Side-chain recognition between a nanobody and a Hexamita sedlin-domain protein

The target is a Sedlin N-terminal conserved region-containing protein from Hexamita inflata, or possibly one domain of it: MSAQVAILSKYETFIFSAQYNNKGQPETIDPMSQLFFYSLLDEIYIKINKQKTEEVSDYLLLNFAQNNGQKIHCYLTFSQNIMFLSISEDISVSDDLIRQFFFNFHKIYSIELLNPFYRDGAPVASEALLSDVSGIIMPIVGK

The starting binder is a nanobody of 113 residues: DVQLVESGGGLVQPGGSLRLSCAASESLESFSTIAWYRQGPGEQRELVAVIVRQTKKVYADSVKGRFTISRDNAKNMVYLLMSNLRPEDTAVYYCNRGVSKPWGQGTQVTVSS

The two are predicted to dock like this:
Amino acid sequence: MSAQVAILSKYETFIFSAQYNNKGQPETIDPMSQLFFYSLLDEIYIKINKQKTEEVSDYLLLNFAQNNGQKIHCYLTFSQNIMFLSISEDISVSDDLIRQFFFNFHKIYSIELLNPFYRDGAPVASEALLSDVSGIIMPIVGK
Amino acid sequence: DVQLVESGGGLVQPGGSLRLSCAASESLESFSTIAWYRQGPGEQRELVAVIVRQTKKVYADSVKGRFTISRDNAKNMVYLLMSNLRPEDTAVYYCNRGVSKPWGQGTQVTVSS
């Protein structure tokens, strides 16, 4: 397992969870990954609150936690959802690539919300979303 | 800085029950999450259960249906009720609000016939 990706809603329910191998292909999700992401919430909110100033609008936490040889990153969106990226520490990846991942991930997710029947916070079980995220994780895990 | 102190461990037979306690030195209402972890001999510390804010409870698959996490804000206590204990549940159990915070001494649970 090379990467885990998830979106946790502001209602603390998972909208999306996926796991990718070193070829960027989806694989069976480790059932412990959601439990672990939940356990990080107190630390996330404490760190974000410390970063808040009138001049800072970004709520990006890079490599703020580690678990089982994985480096954990997250992005708190304006709508108060949390996007998680967990990457094997064996993978060398720049902060800029991680920022680009979150920008693209947020964009892909925003497109899924254009469905007029989508209920805020509901899970998104979309093959298209799984495939689109595979495309943006590939530059990170494939090298 | 808030201290969390674990207690309630002991020696128990397989199939038995035990309730662990986590006492906080300050109000638990300010915590977004509190979790129970365990570490068996020669093993890495692993998550067991998380309580998110006041009511959402999430468990590791290995303990679902056997363990129950709960909190009592009036007593500043978090509990882990363990039922149908197995030898593989033998570990030192810890409560914590996040992996970057200092760990307490933990409480030993030993499941042995």
């Amino acid at each position: 397992m090379s990467a885990q990706v998830a979106i946790l809603s502001k209602y603390e329910t998972f909208i999306f969870s996926a796991q990718y191998n070193n070829k960027g292909q989806p694989e069976t999700i480790d059932p412990m990954s959601q439990l672990f992401f939940y356990s990080l919430l107190d630390e996330i909110y404490i760190k974000i609150n410390k970063q808040k100033t009138e001049e800072v609008s970004d709520y990006l936490l890079l490599n703020f936690a580690q678990n089982n040889g994985q480096k954990i990153h997250c992005y708190l969106t304006f709508s108060q959802n949390i996007m998680f990226l967990s990457i094997s520490e064996d993978i060398s990846v720049s902060d800029d690539l991680i920022r680009q991942f979150f920008f693209n991930f947020h964009k892909i997710y925003s497109i899924e919300l254009l469905n007029p029947f989508y209920r805020d916070g509901a899970p998104v079980a979309s093959e298209a979303l799984l495939s689109d995220v595979s495309g943006i994780i590939m530059p990170i895990v494939g090298k | 800085d808030v201290q969390l102190v674990e207690s309630g461990g002991g020696l128990v037979q397989p199939g038995g029950s035990l309730r662990l306690s986590c006492a906080a030195s300050e109000s638990l209402e300010s915590f977004s999450t509190i979790a129970w972890y365990r570490q068996g001999p020669g093993e890495q510390r692993e998550l067991v259960a998380v309580i998110v804010r006041q009511t959402k409870k999430v468990y590791a698959d290995s303990v679902k249906g056997r363990f129950t996490i709960s909190r009592d804000n009036a007593k500043n206590m978090v509990y882990l009720l363990m039922s149908n204990l197995r030898p593989e549940d033998t570990a030192v159990y810890y409560c914590n609000r996040g992996v970057s915070k200092p760990w307490g001494q933990g409480t030993q649970v030993t499941v042995s016939s």

The site centers on a helical stretch of the target, with hydrophobic M32, L35, F36, Y38 and L41 leading to acidic D42 and E43. A nearby loop supplies E12. The binder's framework and CDR2 cover much of the hydrophobic surface, CDR2 also reaches E12, and CDR1 and CDR3 meet the acidic pair. Numbering is sequential along each chain, with no antibody scheme applied.

All structures and binding effects here are model predictions, and experiments might show otherwise. Each step swaps binder residues in the parent sequence, the best design up to that point.

The first step is K56Q in CDR2, where the lysine packs on target E12 and Y38. The variant is predicted to bind less avidly than the parent sequence. Glutamine hydrogen-bonds to Y38 and the E12 backbone, but these bonds apparently do not repay the loss of packing and of positive charge near a glutamate.

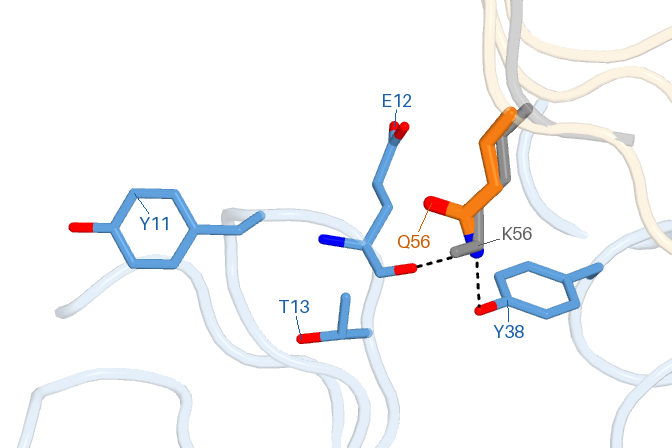
K56Q beside target E12 and Y38, with the old side chain gray, the new one orange and target residues blue. Dashes in these pictures mark polar contacts in a single prediction; some don't hold up in repeat predictions, and the text doesn't count them.

R97I and S100K come next, in CDR3. R97 forms a salt bridge with target D42, and S100 hydrogen-bonds to target E43. The modelled interaction suffers greatly, and no reliable bound arrangement emerges. Isoleucine cannot pair with a carboxylate, a plausible cause, although the lysine may also contribute.

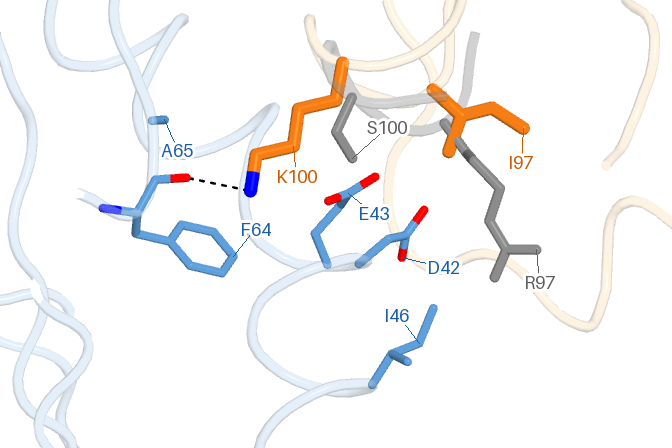
R97I and S100K with target D42, E43 and F64.

The third step combines T33N in CDR1 with R53N in CDR2. T33 packs on target L41 and bonds to the D42 backbone, while R53 is salt-bridged to target E12. The pair impairs predicted binding. N33 bonds to the backbone of S39, L41 and D42, and N53 keeps a hydrogen bond to E12. Neutral bonds may be a poor exchange for the ion pair, though neither swap is tested alone.

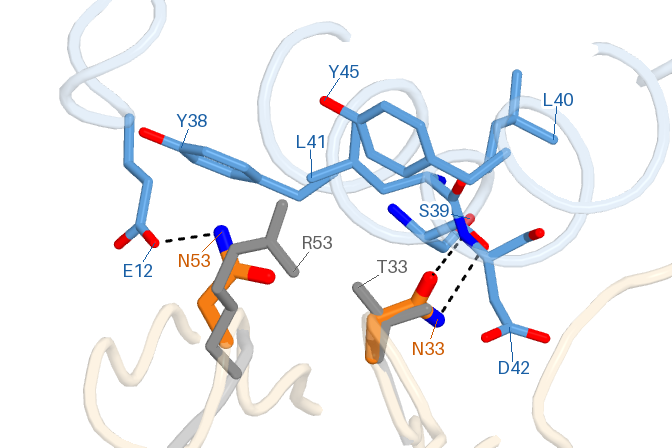
T33N and R53N with target E12, S39, L41 and D42.

F31W enlarges a CDR1 residue that only grazes target D42. With this swap, the binder is expected to hold the target about as firmly as before. Tryptophan makes the same marginal contact, so the larger ring seems to find nothing more to cover.

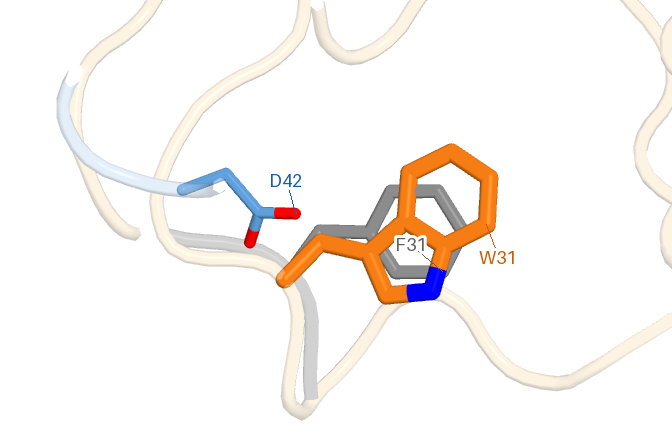
F31W near target D42.

R53M and V99K alter the arginine paired with target E12 and a CDR3 valine at the fringe of target E43. This variant is predicted to bind far less avidly than the parent sequence, and its placement is uncertain. Loss of the E12 salt bridge is again a suspect, but V99K could share the blame.

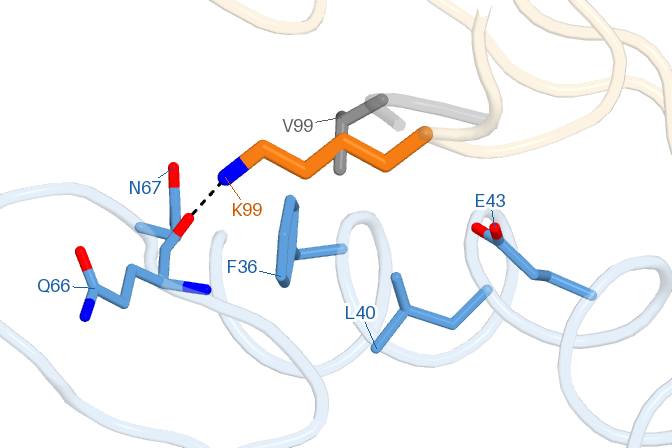
V99K with target F36, L40 and E43.

The sixth step, T33S, removes a methyl group from the threonine lying against target L41 and the D42 backbone. The computed interaction benefits, and this variant becomes the parent sequence. Serine bonds to the backbone of both Y38 and D42. Binder S32 now packs on L41, while binder V99 packs on F36 and bonds through its backbone to E43. The smaller side chain probably lets the loops settle closer to the helix.

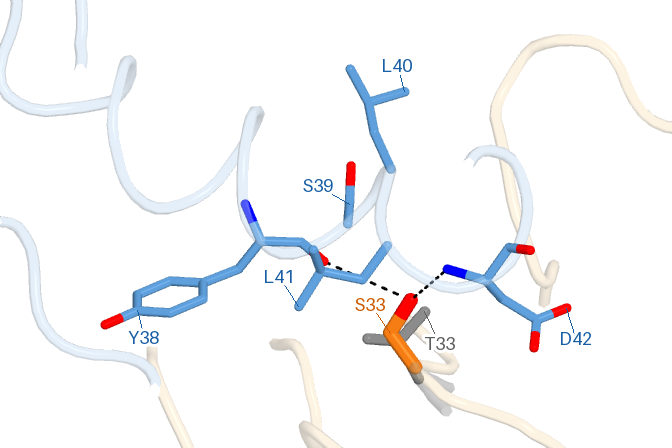
T33S with target Y38, L41 and D42.

K56R, Y59D and S100D follow together. K56 contacts target E12 and Y38, Y59 brushes L35, and S100 bonds to E43. The combination sharply impairs predicted binding. Arginine keeps the lysine's contacts and adds a bond to the target Y11 backbone, and D59 remains peripheral. D100, however, puts a negative charge beside E43, and binder V99 loses its contacts with F36 and E43. Repulsion is the most plausible explanation.

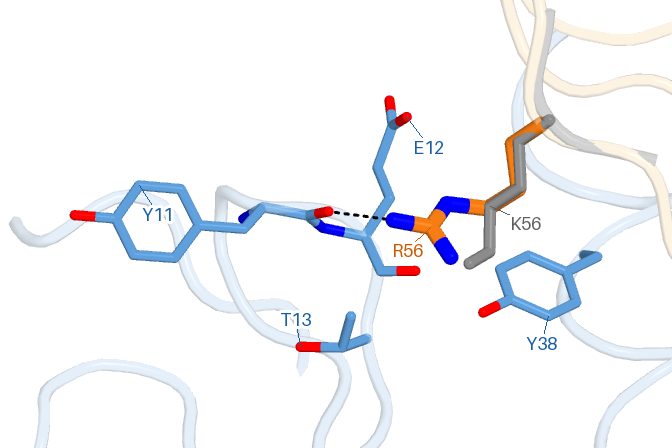
K56R with target Y11, E12 and Y38.

The eighth step pairs S32T with V58L. S32 packs on target L41 and D42, and V58 on target L35 and Y38. The binder is predicted to hold the target more firmly, and both swaps are kept. T32 extends its packing to Y45, whereas L58 rests on Y38 alone. Binder S100 gains a bond to the backbone of target F64, in a strand, although V52 leaves E12 and V99 leaves F36. Threonine's added methyl may be useful here, but the credit cannot be divided.

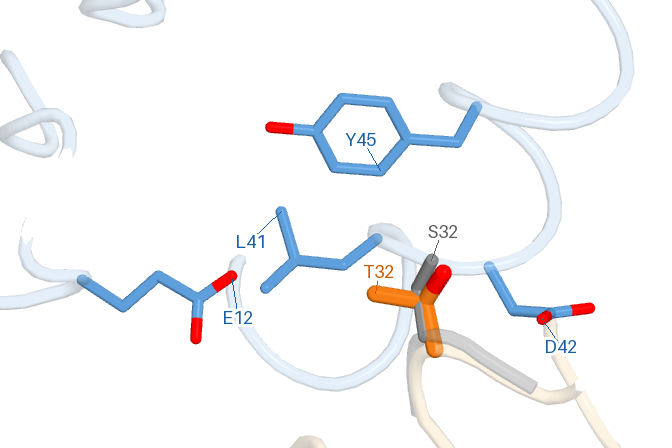
S32T with target L41, D42 and Y45.

F31Y, S33D and L58W change a residue at the edge of target D42, the serine bonded to the helix backbone, and the leucine on target Y38. The variant is expected to bind far less avidly than the parent sequence, and it has no dependable docked position. Aspartate could be repelled by D42, and tryptophan could crowd Y38. F31Y is a weaker suspect, since that position tolerates tryptophan.

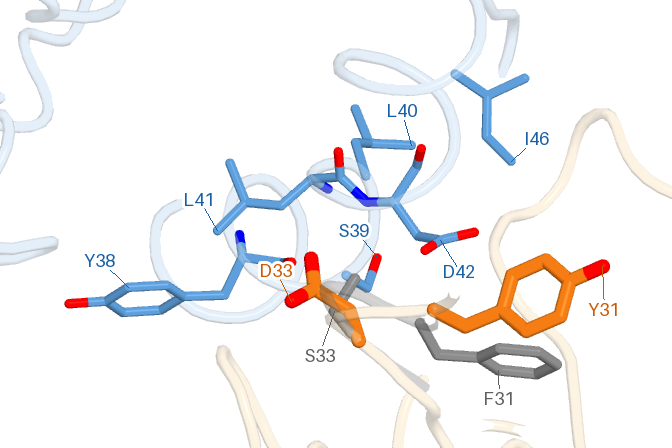
S33D and F31Y laid onto the parent's pose, with target Y38, L41 and D42.

The tenth step joins V52I, at a valine packed on target Y38, to R97I, at the salt bridge with target D42. The predicted interaction suffers severely, with no trustworthy complex. Seeing this with R97I in two different pairings strengthens the inference that the arginine matters.

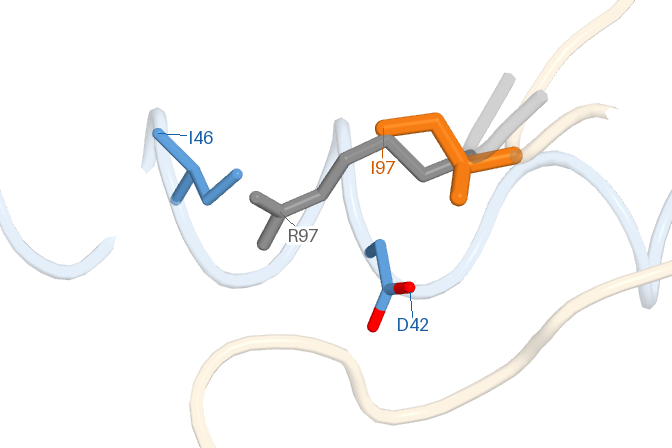
R97I with target D42 and I46.

E29D shortens a CDR1 residue with no steady target contact. The swap leaves predicted binding essentially unmoved and is not kept. Aspartate carries the same charge and likewise stays clear of the target.

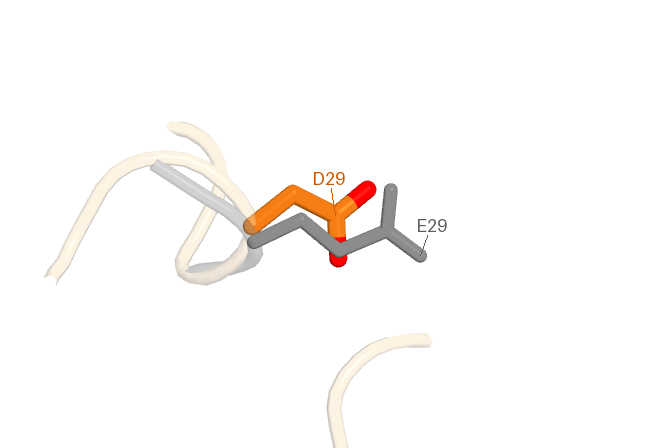
E29D, with no target residue close enough to be drawn.

S33T and Y59V alter the serine bonded to the backbone of target Y38 and D42, and the tyrosine skirting L35. With these swaps, the modelled binder holds the target less firmly. Threonine bonds to the backbone of S39 and D42, V59 stays marginal, and binder S100 loses its bond to F64. This agrees with a preference for serine at 33, although Y59V may play a part.

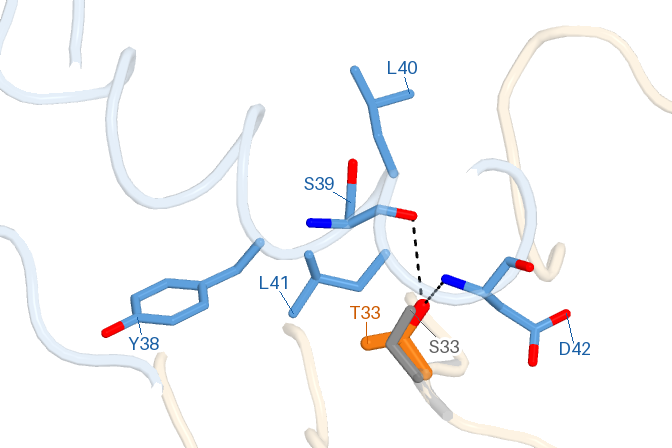
S33T with target Y38, S39 and D42.

L28I, E29D and I34V all fall in CDR1, at positions without lasting target contact. The variant is predicted to bind more avidly than the parent sequence, and all three swaps are carried forward. The new residues also stay off the target, but binder K56 gains a hydrogen bond to Y38, and binder G98 a backbone-to-backbone bond with S39. A shift in loop shape is possible, though the contacts do not reveal the cause.

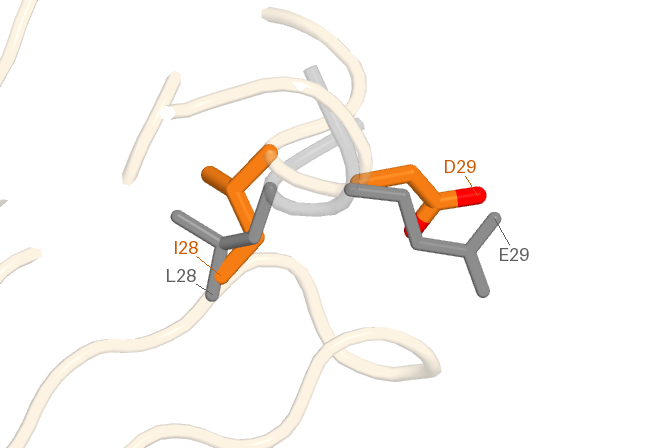
L28I and E29D, with no target residue within drawing distance.

S30A, R97Y and S100Y replace a serine that skims target D42, the arginine paired with D42, and the serine bonded to target E43 and F64. The computed interaction suffers heavily. A30 stays marginal, and Y100 packs on E43, F64 and A65, but Y97 scarcely reaches S39 and D42. Binder S33 also loses its bond to the D42 backbone. The added aromatic packing apparently cannot make up for the lost salt bridge.

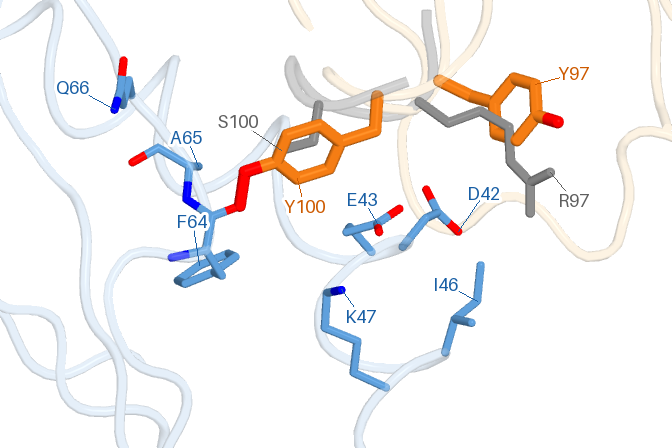
S100Y and R97Y with target D42, E43, F64 and A65.

F31Y, T32D and S33L act on neighboring CDR1 residues. F31 lies at the margin of target D42, T32 packs on L41, D42 and Y45, and S33 bonds to the D42 backbone. Together the swaps greatly impair predicted binding, and no convincing pose results. Aspartate would bring like charge toward D42, while leucine would replace a hydroxyl with bulk.

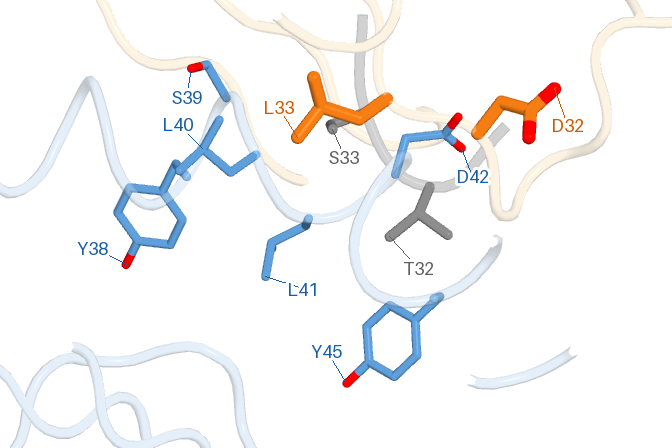
S33L and T32D laid onto the parent's pose, with target L41, D42 and Y45.

The best design carries L28I, E29D, S32T, T33S, I34V and V58L. Its interface is modelled with confidence, and its predicted binding is far better than that of the start.

Its sequence is: DVQLVESGGGLVQPGGSLRLSCAASESIDSFTSVAWYRQGPGEQRELVAVIVRQTKKLYADSVKGRFTISRDNAKNMVYLLMSNLRPEDTAVYYCNRGVSKPWGQGTQVTVSS

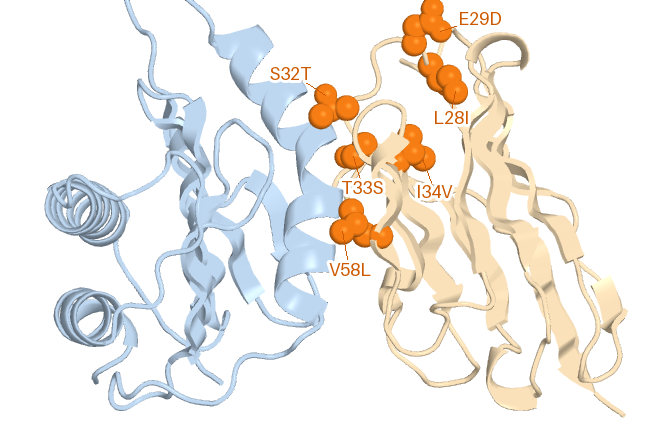
The whole final complex, with the target pale blue, the binder pale orange and side chains that differ from the start as orange spheres.

The predictions favor a binder that meets this target's acidic residues with positive charge: R97 against D42, and R53 and K56 by E12. They favor aliphatic side chains at binder positions 47, 50, 52 and 58 over the surface formed by target L35, F36 and Y38, with binder A60 on M32. Small hydroxyl residues suit the close approaches, with T32 against target L41 and Y45, S33 on the helix backbone, and S100 between E43 and F64. Position 33 has the most direct evidence, since serine there is an isolated improvement over threonine.

The changes to avoid, judging mostly from combined swaps, are removing either arginine, placing acids at 32, 33 or 100, and adding bulk at 33. Extra hydrogen bonds alone do not ensure better predicted binding, while conservative swaps in CDR1 away from the target can be worth exploring.